The target is 3-hydroxydecanoyl-[ACP] dehydratase, an enzyme of bacterial fatty acid synthesis. The site combines a helix, a largely hydrophobic stretch of strands, and neighboring loops, one of which carries several arginines.

Target sequence: MSREPQPIDADRIASLIPHQGAMSLWDRVLEWDDASIRLLAERHRDPAHPLRSGGRLRAVHLCEYGAQAMAVHGGLRASRAGGVARPGLLVALRVVALHVARIDDLPGALEGEARLLMDGDSGWQYQFRILHAGSLLAEGRAAVMPAPATQPD

Starting design, a helical minibinder of 65 residues: DEIEKEFEELVKKLKDDPSFKFIVAIYFVVVGDKELKKKLKKILKKYGKESIIKSLEEYYKKYFE

Backbone model:
Amino acid sequence: MSREPQPIDADRIASLIPHQGAMSLWDRVLEWDDASIRLLAERHRDPAHPLRSGGRLRAVHLCEYGAQAMAVHGGLRASRAGGVARPGLLVALRVVALHVARIDDLPGALEGEARLLMDGDSGWQYQFRILHAGSLLAEGRAAVMPAPATQPD
Amino acid sequence: DEIEKEFEELVKKLKDDPSFKFIVAIYFVVVGDKELKKKLKKILKKYGKESIIKSLEEYYKKYFE
């Protein structure tokens, strides 16, 4: 009987990205392939959530959820290829739409999607979407570049 | 106004967190109009984080307009 593969839970997710502790926002990868990832987050109602301010968690922070979904996808792709993801810098956020004002009062999980739209020499372009109970909460497009070298020559 | 107060609360809490620069960038892209961005810049200066403003102008500006 073959061993079951290790689940992609919060600990595995945190190992793939630079975010640590409570700032690692996703709890589980639901599925992924070379082009896309779906994830689940369950801690947005926690009063101790690190991005909470003014007694609430503003929907603007769904962009951080999106950025981390992209980072997890990049980490998994690099790991499958036998490598480690290069540090990346988010260099563009475009076509961002927020359909709610806050998310700290939403019962049940958040679901995230990131889809790789372009994988080129100068970086990657993704589309992200954040959903709750089948409803779209936020979406946008983001571009990531490898971190610049300290020697520009 | 409420965004300004909430942003200042986040700055106080997260100014030394490694993710802080990105969180600020999200606010400048998503939340700020021109007048609000001026207020957010004042808050950053108040807490000694004006270097982030330069980084945003040099590194992210060409991609956020």

At the start, binder helix 1 lies along the target loop from P50 to R58. Helix 2 meets the target helix around V60 and E64, and helix 4 covers the target strand around V91. All structures and effects on binding here are a prediction model's presumably reasonable guesses, and none has been measured. Each variant is built on the best design so far and compared with it, and edits carry forward only where stated.

The first variant is L10V+F64G. L10 on helix 1 rests against target L51 and S53, and F64 on helix 4 against target V91 and A92. The pair is predicted to weaken binding. V10 makes no consistent contact, G64 only grazes target V91, and binder I3 and E6 lose their contacts with target R58 and R56, respectively. Both edits remove hydrophobic bulk, which probably loosens the fit, but their effects cannot be separated.

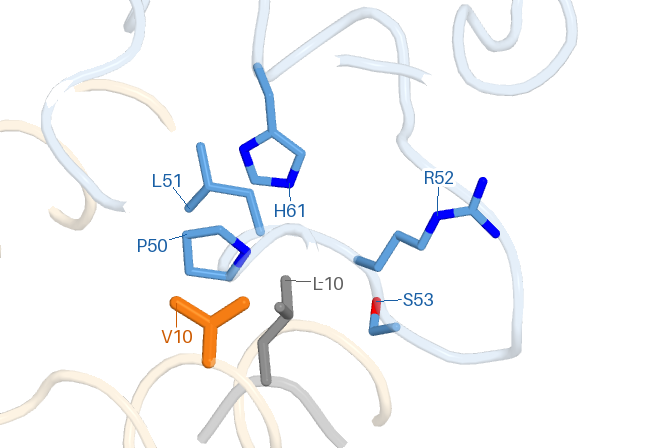
L10V near target L51, S53 and H61, with the old side chain in gray, the new one in orange and target residues in blue. Here and below, any dashes link polar atoms that lie close in one sampled model; the text goes by what most predictions agree on, which may be fewer bonds.

F22N changes a helix 2 phenylalanine that lies against target E64, A67 and L90. It is predicted to diminish binding greatly. The binder can no longer be placed reliably on the target. In this design the ring likely supplies packing that a small, polar amide cannot make up for.

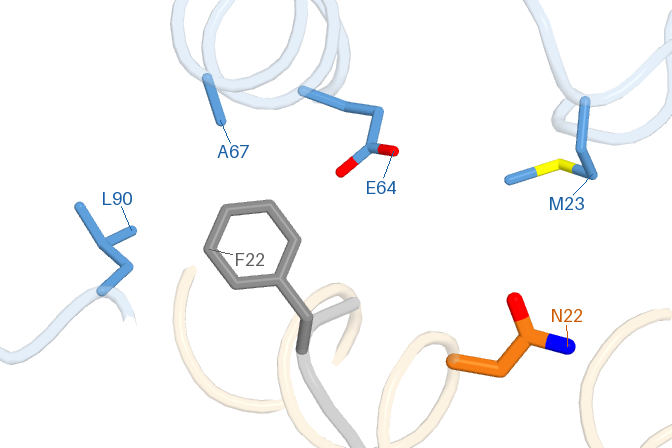
F22N laid onto the earlier design's pose, with target M23, E64, A67 and L90.

I26K puts a lysine on helix 2 where isoleucine contacts target V60, C63 and E64. The edit is computed to be strongly unfavorable, and no dependable bound arrangement emerges. Although target E64 offers an opposite charge, burying a lysine here probably costs more than a salt bridge could repay.

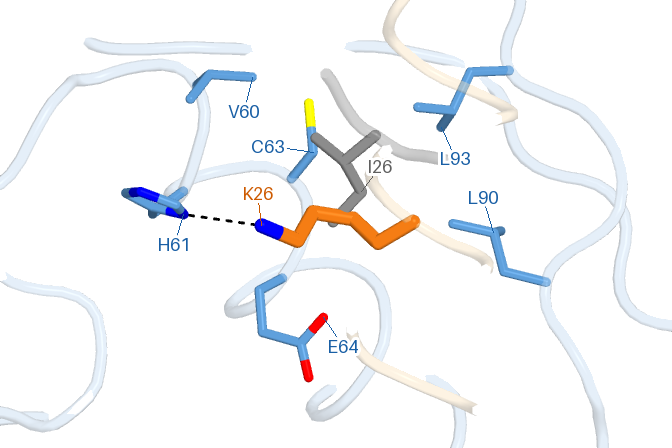
I26K among target V60, C63, E64 and L90.

I26L+Y27D swaps the same isoleucine for its isomer and replaces the neighboring tyrosine, which leans on target V60 and H61. This variant is predicted to weaken binding sharply, leaving the binder's position uncertain. Trading an aromatic ring for a short acid near target E64 is a plausible cause, but leucine's different branching may also matter.

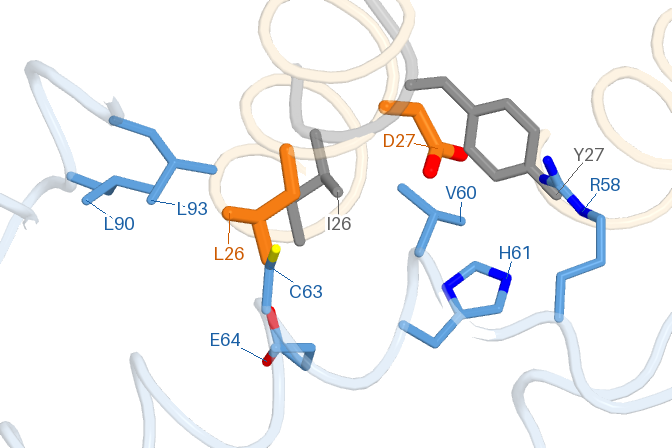
I26L+Y27D with target V60, H61, C63 and E64.

Y63I replaces a helix 4 tyrosine that touches target V91, A92 and M145. Predicted binding is about unchanged. I63 has no lasting contact with the target, which suggests that the tyrosine's packing contributes little in this design.

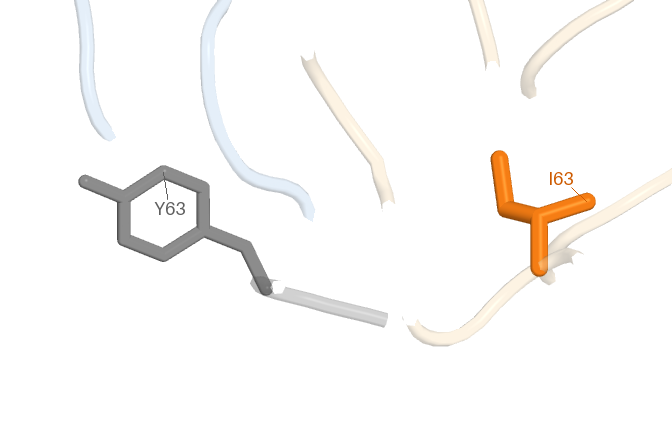
Y63I with the old binder laid onto the new pose and no target residue close enough to draw.

L14Q alters a helix 1 leucine that only brushes target P50 and L51. It is predicted to diminish binding severely, and the complex becomes poorly defined. Such light contacts do not explain the loss. The leucine may instead help hold the binder's own helices together.

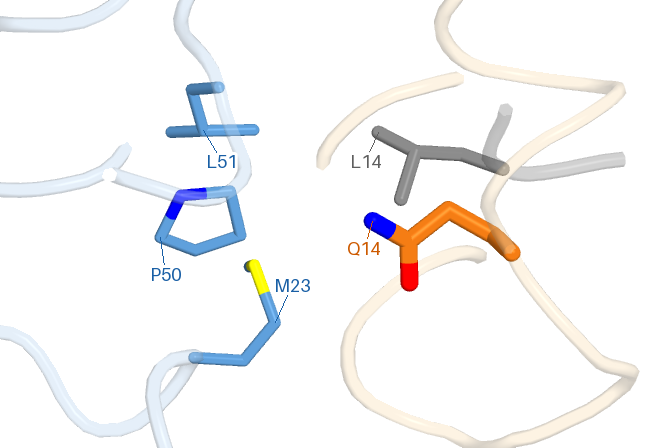
L14Q beside target M23, P50 and L51.

K21Y+I23L makes two edits on helix 2, where K21 has no regular target partner and I23 sits against target L51. The pair is predicted to strengthen binding, and both edits are carried forward. Y21 now lies against target L89, while L23 just skims target H61. An aromatic ring covering a hydrophobic strand residue is an appealing explanation, though neither edit is tested alone.

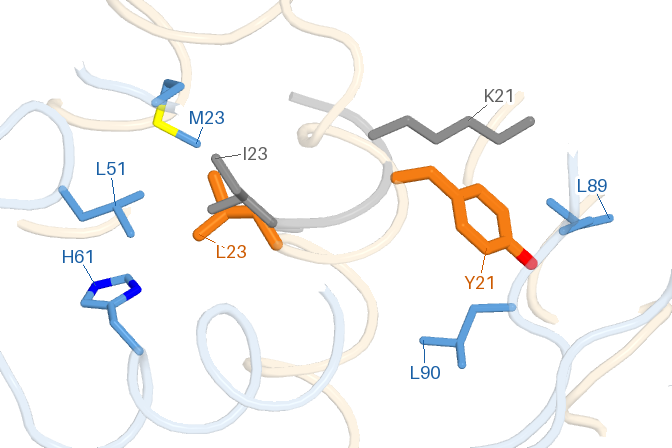
K21Y+I23L with target L51, H61, L89 and L90.

Y63V returns to the helix 4 tyrosine, which in the best design so far only grazes target L93 and R94. The edit is computed to be roughly neutral and is not kept. V63 settles against target V91, so one modest contact appears to stand in for another.

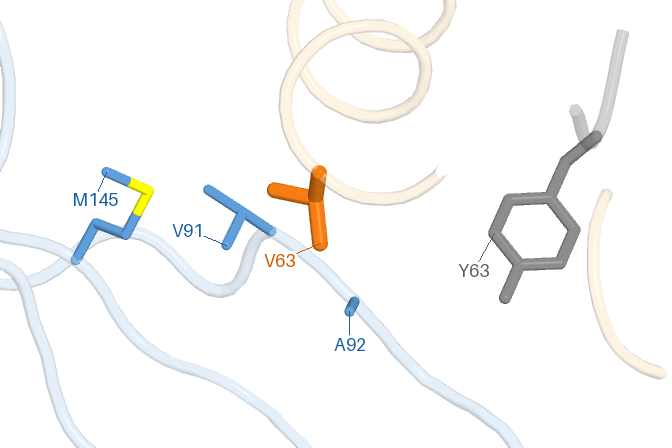
Y63V with the old binder laid onto the new pose, near target V91, A92 and M145.

E6L replaces a helix 1 glutamate that lies along target S53 and G54 and forms salt bridges with target R56 and R58. It is predicted to weaken binding greatly, with no trustworthy placement of the binder. Leucine cannot pair with arginine, so the loss of complementary charge is the likely reason.

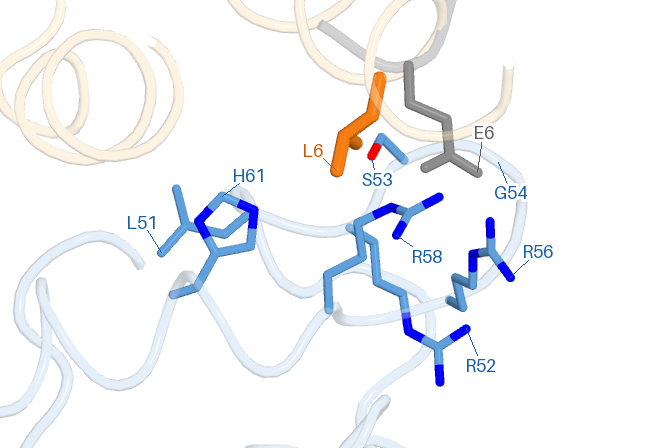
E6L laid onto the earlier design's pose, with target S53, G54, R56 and R58.

V29A trims a helix 2 valine that touches target L93. It is predicted to boost binding and joins the best design so far. A29 still reaches target L93. Elsewhere, binder L14 meets target M23, binder P18 meets target Q20, and binder E9 moves its hydrogen bond from the backbone of target G54 to target S53. Binder E6 and L10 lose their packing against target G54 and S53, respectively. Alanine favors helices more than valine does, and its smaller size may let the binder settle differently.

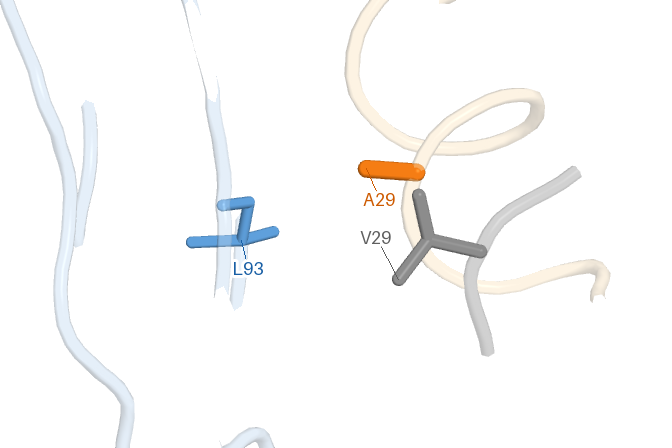
V29A next to target L93.

I52E+Y63I edits helix 4 twice. Binder I52 has no stable target contact, whereas Y63 now nestles among target V91, S122, G123 and A143 and hydrogen bonds to the backbone of target W124. The variant is computed to be highly unfavorable. E52 also stays off the target, I63 scarcely reaches target A92, and binder Y21 loses a hydrogen bond to the backbone of target L90. The tyrosine probably has more to lose than it did earlier, but a charge at binder position 52 could also disturb the fold.

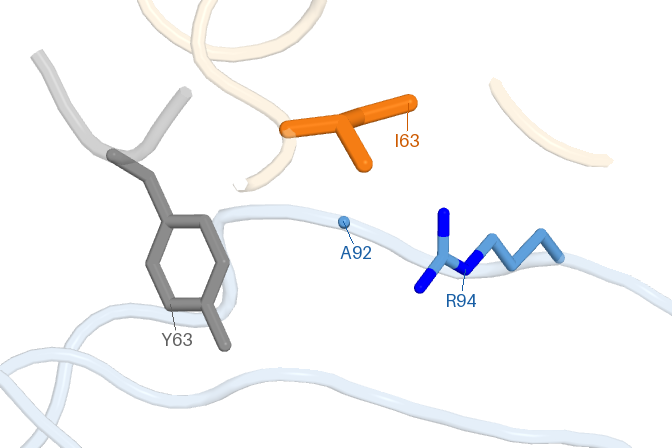
Y63I with the old binder laid onto the new pose, near target A92 and R94.

E6R+I26M reverses the charge of the glutamate paired with target R58 and replaces the isoleucine lying against target C63 and E64. It is predicted to diminish binding greatly, and the binder finds no well-defined seat. Repulsion between arginines would be consistent with E6L, although the flexible methionine may add a cost of its own.

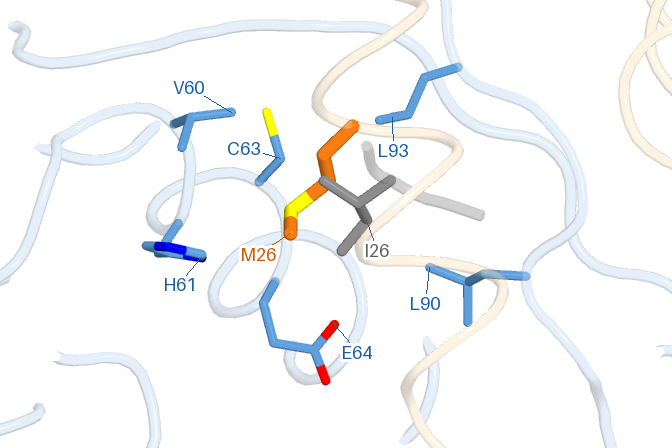
I26M among target V60, C63, E64 and L90.

K13V changes a helix 1 lysine that hydrogen bonds to the backbone of target P50 and R52. The edit is predicted to weaken binding severely, and the bound geometry becomes unreliable. Lysine's long chain can carry an amino group to the loop's carbonyl oxygens. Valine has neither the reach nor the donor, which likely explains the loss.

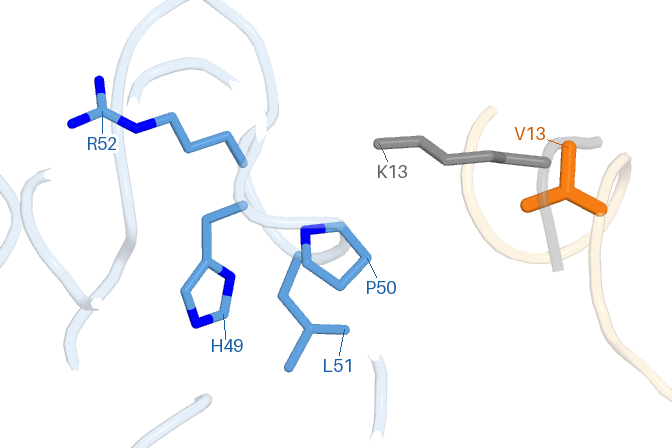
K13V laid onto the earlier design's pose, with target H49, P50, L51 and R52.

I3Y+F22M changes I3, now without a persistent target contact, and F22, now lying against target P18, H19, A67 and L90. The pair is computed to be very unfavorable and gives no convincing complex. Methionine may fit poorly where the ring sat, or the new tyrosine may upset helix 1, but the result cannot distinguish these.

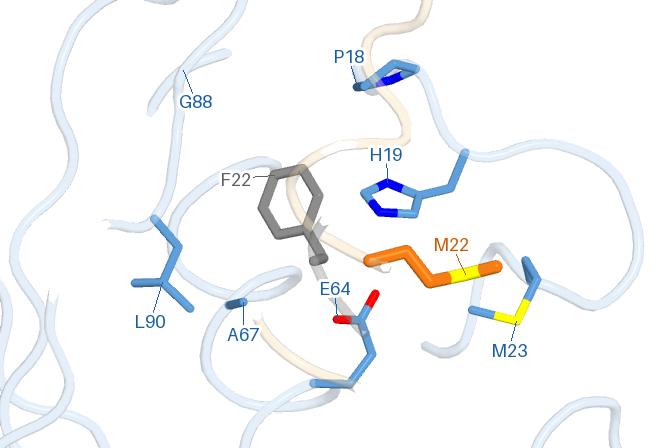
F22M with target P18, H19, A67 and L90.

L10Y enlarges the helix 1 leucine that rests on target L51. It is predicted to diminish binding sharply. Y10 contacts target L51 and H61 and hydrogen bonds to both, using the backbone of L51. Meanwhile, binder K13 loses its bond to the backbone of target R52, and helix 4 contacts shift. The larger ring may push its neighbors out of place, a reminder that new hydrogen bonds need not bring a net gain.

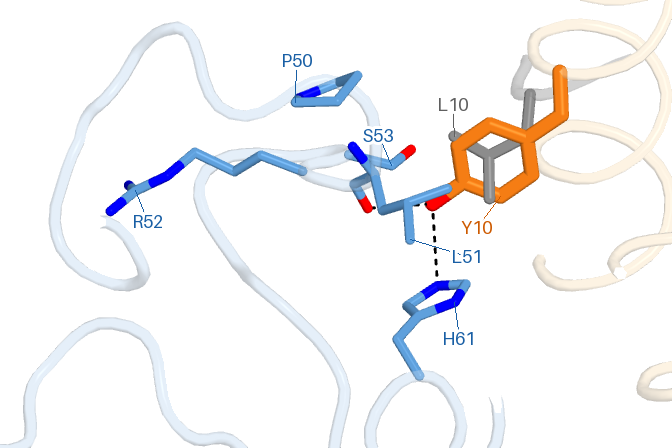
L10Y beside target L51, R52 and H61.

L23Y+V30E alters two helix 2 residues: L23 lightly touches target L51, H61 and E64, and V30 sits against target V60 and V96. The variant is predicted to weaken binding greatly, and the binder's placement is unresolved. The tyrosine may crowd the interface, the glutamate may bury a charge against two valines, or both.

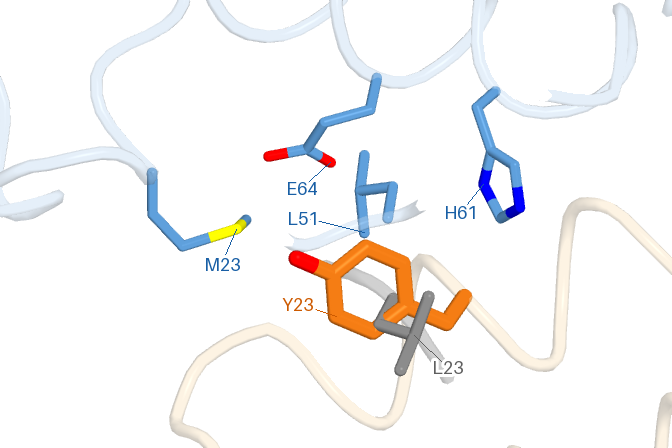
L23Y among target M23, L51, H61 and E64.

F22N is now made on the design carrying K21Y+I23L+V29A, where the ring contacts target P18, H19, A67 and L90. It is predicted to strengthen binding and is kept. N22 hydrogen bonds to the backbone of target L90. Binder E6 and E9 regain contact with target G54, and binder L10 with target S53, while binder P18 and S19 let go of target Q20 and H19. An amide suits the exposed backbone of a strand. The same edit was computed to be strongly unfavorable in the starting design, so the intervening edits probably position helix 2 to use this bond, perhaps with Y21 supplying nearby packing.

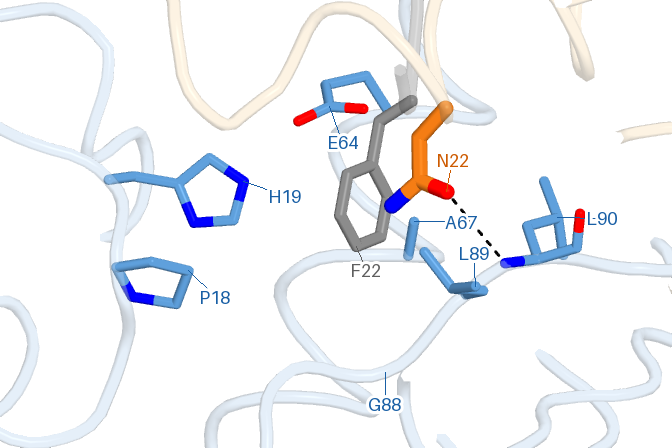
F22N with target P18, H19, L89 and L90.

The best design overall carries K21Y+F22N+I23L+V29A, all on helix 2, and is predicted to bind far more strongly than the start, in a confidently modelled interface.

Final sequence: DEIEKEFEELVKKLKDDPSFYNLVAIYFAVVGDKELKKKLKKILKKYGKESIIKSLEEYYKKYFE

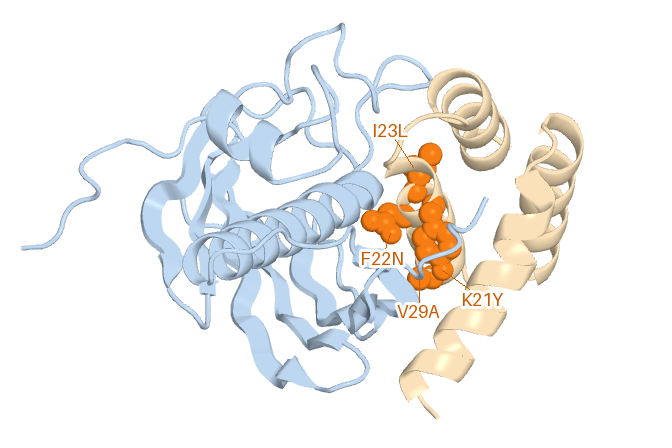
The whole final complex, with the target in pale blue, the binder in pale orange and side chains that differ from the start as orange spheres.

Along the target's arginine-bearing loop, the predictions favor an acid at binder position 6 for target R56 and R58, and a long hydrogen bond donor at 13 for the loop backbone. They also favor leucine at binder positions 10 and 14, over a bulky ring at 10 or a polar side chain at 14.

On helix 2, they favor keeping I26, Y27 and V30 against the target helix, with alanine at 29 beside target L93. Tyrosine at 21, introduced together with leucine at 23, covers target L89. With those residues in place, asparagine at 22 is favored as a partner for the backbone of target L90. On helix 4, aromatic residues at 59, 60, 63 and 64 cover the target strands, and Y63 seems worth keeping once it reaches the backbone of target W124.

The predictions argue against removing or reversing the charge at binder position 6, shortening the side chain at 13, or placing a positive charge at 26. Acids at 27, 30 and 52 and glycine at 64 also look best avoided, though each appears only alongside another edit.